# Designing a nanobody against a Maritimibacter LprI-like protein

The target is a lysozyme inhibitor LprI-like N-terminal domain-containing protein from Maritimibacter.

Target sequence: MMRFLIASFCLLATPAVAQDLTYDFAHSRDCIAATDDWFEKLQCIGTSANRCMEDTEGGYSTVGTGACIWAEYEDWDAELNALYGPLRERLANDDKVNEMPVSTSDALRDAQRAWIPWRDAACAFERSKWGGGTGGGPAEAGCLMQMTAERALSLRNELEFH

Starting nanobody, numbered sequentially: QVQLVETGGGLVQAGGSLRLSCAASGNIASIYRMGWYRQAPGKQRELVAAIYPNGFTLYADSVQGRFTISRDNAKNAVYLQMNSLTPEDTAVYFCNARPRAGPGTTGGQSYWGQGTQVTVSS

Computed backbone of the complex, before any changes:
Amino acid sequence: MMRFLIASFCLLATPAVAQDLTYDFAHSRDCIAATDDWFEKLQCIGTSANRCMEDTEGGYSTVGTGACIWAEYEDWDAELNALYGPLRERLANDDKVNEMPVSTSDALRDAQRAWIPWRDAACAFERSKWGGGTGGGPAEAGCLMQMTAERALSLRNELEFH
Amino acid sequence: QVQLVETGGGLVQAGGSLRLSCAASGNIASIYRMGWYRQAPGKQRELVAAIYPNGFTLYADSVQGRFTISRDNAKNAVYLQMNSLTPEDTAVYFCNARPRAGPGTTGGQSYWGQGTQVTVSS
């Protein structure tokens, strides 16, 4: 109860209403669509955040950088979630048809459940290297964007070959 | 296996500038981010600047606006331009490469250069 009130006061202090981003996920999506090479797809991660920093008033400030990166992280998180459900269903159907003794669909669920807290902890670790300075937030956001994008692309690759 | 070689340290008067260079070789594709740490005598090593895969840069509050990190992908090199130097910036500066984070690489072994001394005289 009291932890929520403390967290709420911190969130109410954020200047989110002051940030008007010029952001479009299409920049990253189109970059990825333009290549079949896995390494080149990975280089596309952050393209929309970079354009956001360039196009937004104050986009290269610490606050603006963090906001732009967070926006692309949110799109990759949505992409990951959109890919997960259909892949789970396809694996479940394949497991049944092939009479699999161990469910590959359940294995993906369990892997994803373990992966999420691991990602969050790994990115908190990257944040901690900034010693509580203003770079910590953007560093955490960048880590979350990168890891989530890589996971989403990995699941997309799995879905496309089923 | 990434090797990092720093150059560009030295002695400079307060208010002056220096540019550090770090050349990377080996498995460059394994690198998530490059950065510069510094360690003054008797102090803990601190991260002062970093450049991330998409090119965004971050700085410690103590150097914000004075230091600039940049990258030359063709040379696999990272630079630290240090302006308006003060005696408080005196330290050994280390180039650092953090491997890409993933389920099998949680906070894995960072790669370090040998360090280069920067001395700022008053």

All structures and outcomes described here are computed predictions, unverified by experiment.

## 1. Y52K

In this binder, Y52K is predicted to reduce binding sharply. The CDR2 tyrosine rests against target E126 and hydrogen bonds to both E126 and W130. With lysine, the model cannot place the nanobody reliably. Although lysine could pair with the glutamate, it probably cannot replace the ring and its well-positioned hydroxyl.

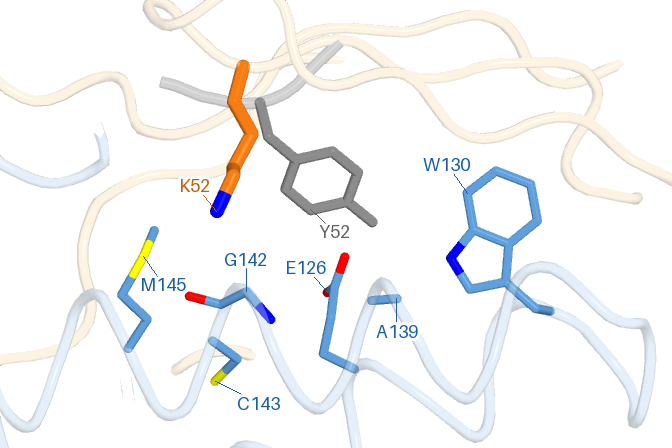
Y52K overlaid on the parent's pose near target E126 and W130, with the old side chain gray, the new one orange and target residues blue. In every panel, a dashed line is a polar contact in that particular model; the text follows the consensus of the predictions, so the two can differ.

## 2. P53Q

In the P53Q mutant, predicted recognition of the target is far poorer than in the parent sequence. The CDR2 proline lies against target Q146, and the mutant has no dependable binding pose. Glutamine may fit this spot badly, but the contacts do not reveal why.

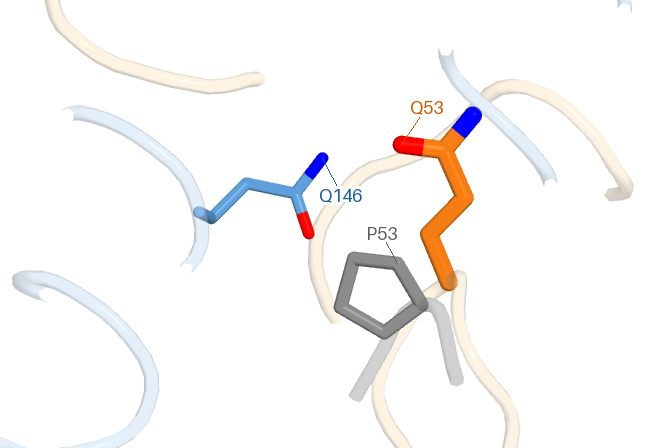
P53Q beside target Q146.

## 3. Y52H/R100Y

Set against the parent sequence, Y52H/R100Y is far inferior in modelled binding. The changes remove the tyrosine that bonds to target E126 and W130, and the CDR3 arginine that forms a salt bridge with target E150. No reliable pose emerges. Histidine has a shorter reach than tyrosine, and the new tyrosine lacks arginine's charge, so either change could be responsible.

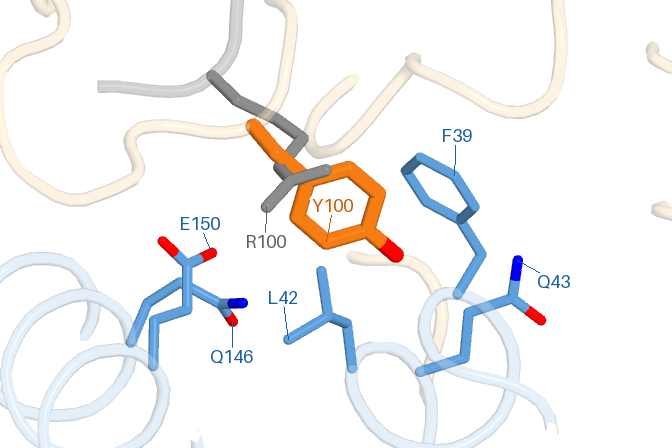
R100Y near target Q146 and E150.

## 4. L58D

Carrying L58D, the binder is expected to attach much less firmly. The CDR2 leucine nestles among target W130, G135, P138 and A139, whereas the mutant's placement is uncertain. Burying a carboxylate in this nonpolar patch would strip away its water without supplying a partner, a likely reason for the loss.

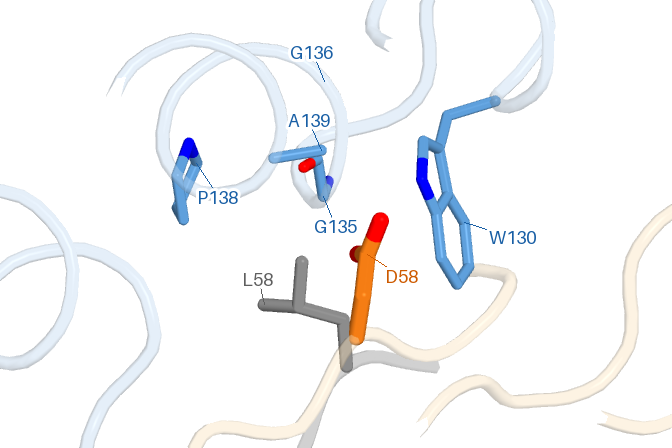
L58D overlaid on the parent's pose, with target W130, G135, P138 and A139.

## 5. A101S

The A101S mutant looks like a wash in the predictions. The CDR3 alanine touches target M147, and serine keeps this contact while also meeting W118. Its hydroxyl finds no hydrogen bond to the target, which may explain why it adds nothing. Alanine stays.

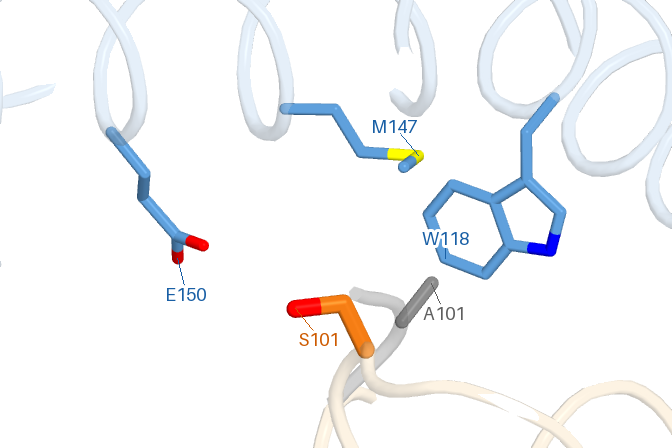
A101S near target W118 and M147.

## 6. R98Q

In this binder, R98Q boosts predicted binding. The CDR3 arginine forms a salt bridge with target E126 but also sits near the positively charged target K129. Glutamine gives up the bridge and hydrogen bonds to K129. Turning a repulsive neighbor into a partner apparently outweighs the lost charge pair. R98Q enters the parent sequence.

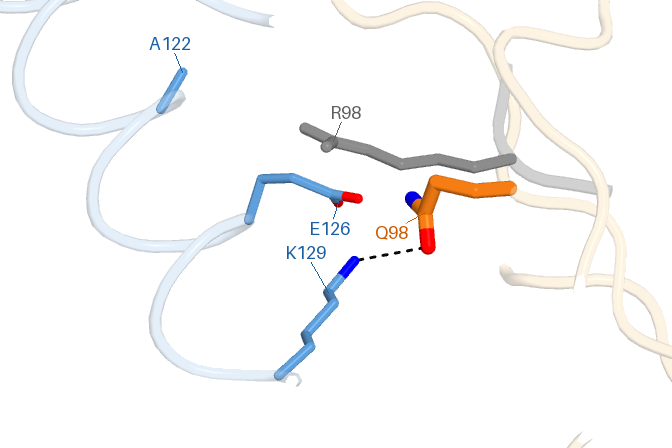
R98Q with target E126 and K129.

## 7. L58F

In the L58F mutant, modelled recognition is far poorer than in the parent sequence. Phenylalanine still touches target W130, P138 and A139, but no longer G135. Nearby, binder F56 picks up contacts with target N50 and M145, while binder N54 loses a hydrogen bond to N50. The larger ring seems to displace CDR2, suggesting that position 58 needs the right shape as well as nonpolar character.

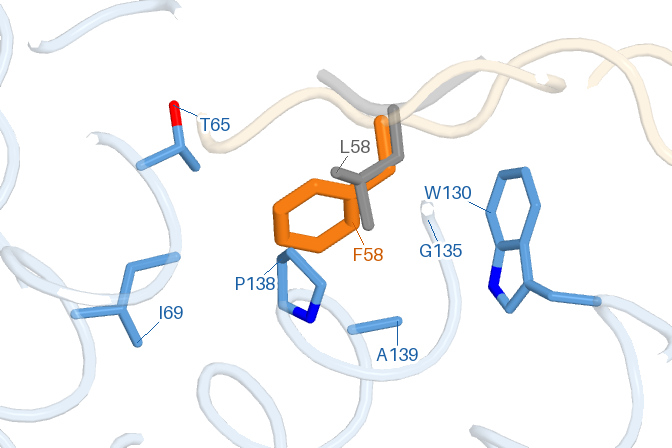
L58F among target W130, G135, P138 and A139.

## 8. N54A

Compared with the parent sequence, N54A is superior in computed binding. The CDR2 asparagine touches target G46 and hydrogen bonds to target N50 through both side chain and backbone. Alanine keeps only the backbone bond. The lost contacts do not explain the gain, though the amide's bond may not repay the cost of shedding water. N54A is carried forward.

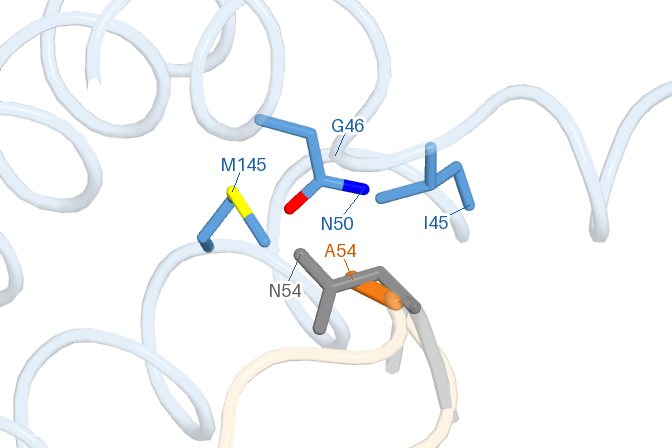
N54A beside target G46 and N50.

## 9. Y32R

Carrying Y32R, the binder is predicted to attach less firmly. The CDR1 tyrosine lies against target Q146, while arginine instead forms a salt bridge with target E150. The new charge pair is evidently a poor trade for the ring's fit against this helix.

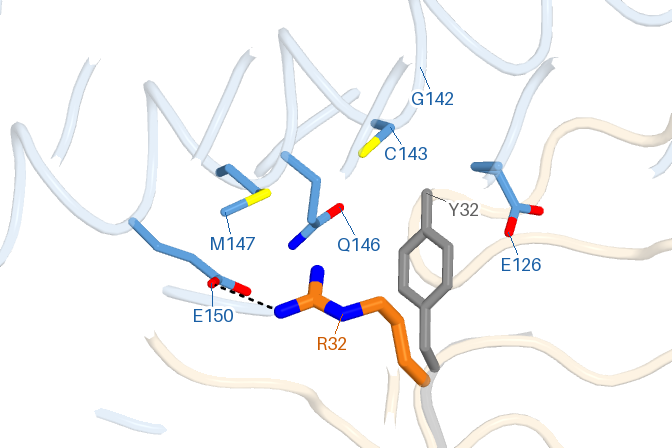
Y32R near target Q146 and E150.

## 10. G107L

In the model, the G107L mutant looks no better or worse than the parent sequence. The CDR3 glycine only grazes target F125, and leucine makes no persistent contact, although binder A101 now meets target W118. The added bulk appears to lie outside the interface, so glycine remains.

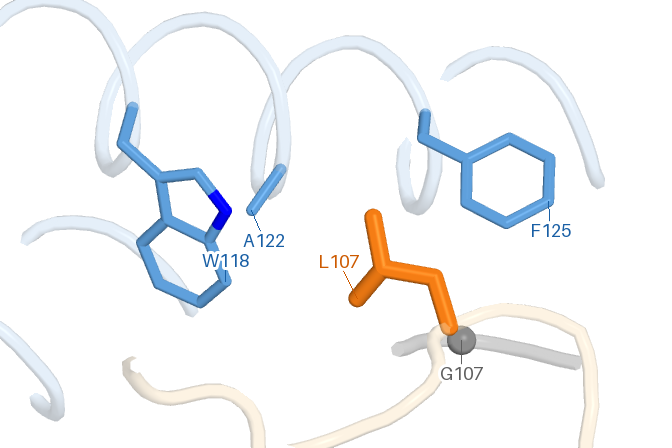
G107L with target W118 and F125.

## 11. P53K/A101I

In this binder, P53K/A101I is expected to boost binding. Lysine 53 only brushes target Q146 and E150, so proline's close contact is evidently dispensable here. Isoleucine 101 extends alanine's contact with target M147 to C143 and Q146.

CDR3 also engages more closely: binder Q98 and the backbone of G102 hydrogen bond to target E126, and binder P103 settles against target F125. In exchange, binder R33 and Y52 lose their bonds to E126, and binder L47 leaves target K129. The larger nonpolar side chain plausibly anchors the loop, but the credit cannot be divided between the changes. Both join the parent sequence.

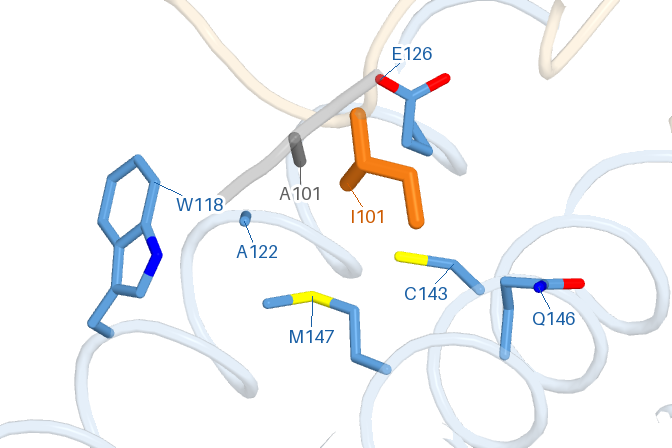
A101I with target C143, Q146 and M147.

## 12. G55A/G102S

In the G55A/G102S mutant, predicted recognition is poorer than in the parent sequence. Position 55 in CDR2 skims target N50 with either residue. Serine 102 loses glycine's backbone hydrogen bond to target E126 and only grazes W118, while binder L47 regains target K129. Either loop may need glycine's conformational freedom, though the visible loss is at 102.

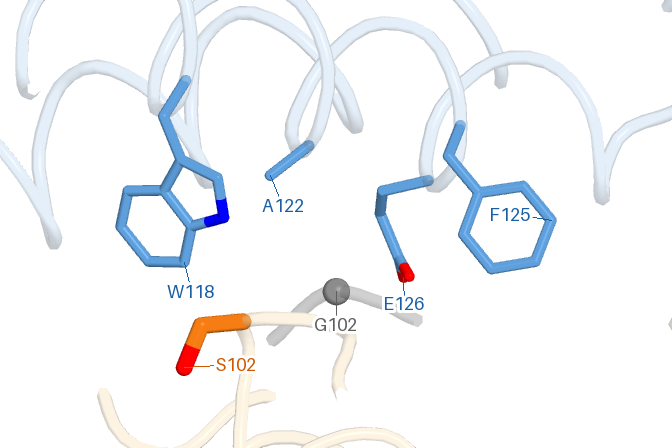
G102S near target W118 and E126.

## 13. Y32K/Q109Y

Set against the parent sequence, Y32K/Q109Y is far inferior in predicted binding. Tyrosine 32 now hydrogen bonds to the backbone of target C143 and rests against Q146, whereas lysine makes only fleeting contact with Q146 and E150. Binder Y52 also loses its bond to target W130, and binder I101 loses target M147. Position 109 in CDR3 has no lasting target contact with either residue. Together with Y32R, this points toward the missing tyrosine, although Q109Y may contribute.

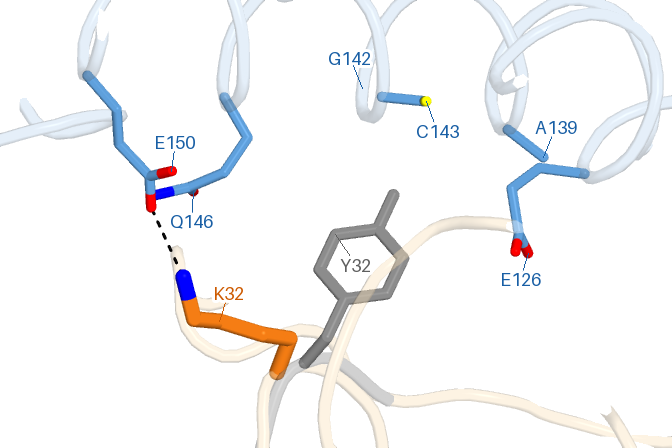
Y32K near target C143, Q146 and E150.

## 14. I101D

Carrying I101D, the binder is expected to attach less firmly. Isoleucine's contacts with target C143, Q146 and M147 give way to glancing ones with W118 and F125. Binder Q98 and G102 release target E126, binder P103 leaves F125, and binder R33 and Y52 bond to E126 again. This reversal supports the idea that isoleucine holds CDR3 in place, in a site poorly suited to a negative charge.

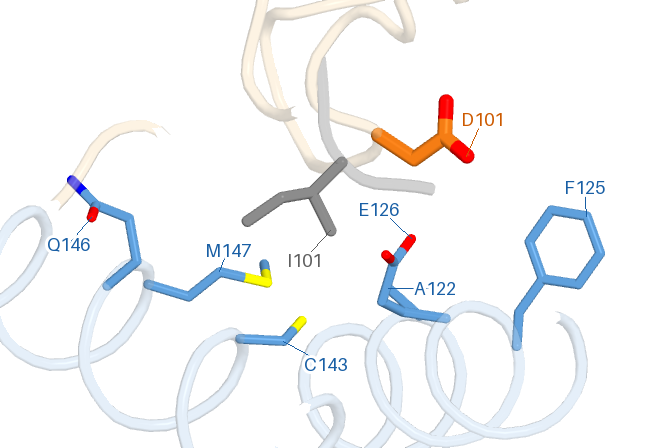
I101D near target F125, C143, Q146 and M147.

## 15. L58K/G102L

The L58K/G102L mutant looks like a large step backward in the predictions. It replaces the leucine that sits against target W130, P138 and A139, and the glycine whose backbone bonds to target E126. The model finds no convincing pose. Charge in the nonpolar patch and bulk in the CDR3 loop are both plausible causes.

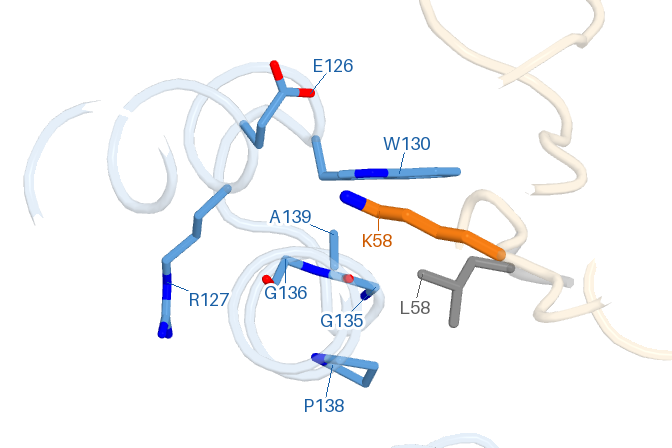
L58K overlaid on the parent's pose, with target W130, P138 and A139.

## The resulting design

The best design carries P53K/N54A/R98Q/A101I. It is predicted to bind far better than the starting nanobody, with a confidently modelled interface.

Final sequence: QVQLVETGGGLVQAGGSLRLSCAASGNIASIYRMGWYRQAPGKQRELVAAIYKAGFTLYADSVQGRFTISRDNAKNAVYLQMNSLTPEDTAVYFCNAQPRIGPGTTGGQSYWGQGTQVTVSS

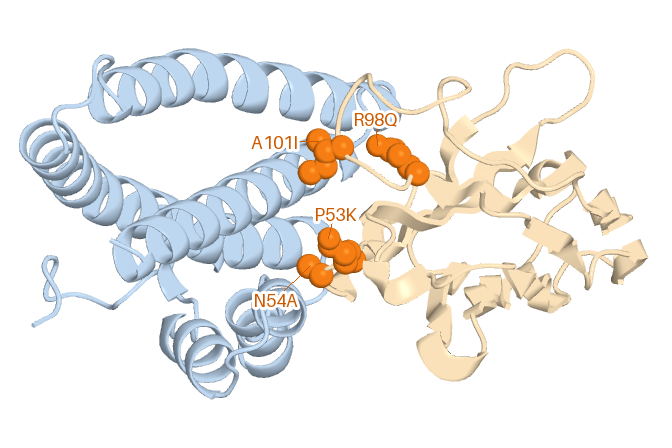
The final complex, with the target pale blue, the binder pale orange and the changed side chains as orange spheres.

## What the target wants

The predictions favor close-fitting nonpolar side chains against the target's helices. Binder L58 suits the patch at target W130, P138 and A139, and binder I101 suits C143, Q146 and M147. Binder F56, never varied, covers target M53, T65, I69 and G142, while binder P103 meets W118 and F125.

For polar contacts, the model favors tyrosine at binder positions 32 and 52, bonding to the target's C143 backbone and W130 respectively. It prefers neutral glutamine at 98, which serves both target E126 and K129. Alanine suffices at 54 and glycine is the safer choice at 102, since both bond through their backbones. Framework residue D61, also untested, bonds to target T134.

The predictions discourage charge or an aromatic ring at binder position 58, aspartate at 101, glutamine at 53, and basic residues in place of either tyrosine. On this surface, a salt bridge appears to be worth less than a good fit with compatible neighbors.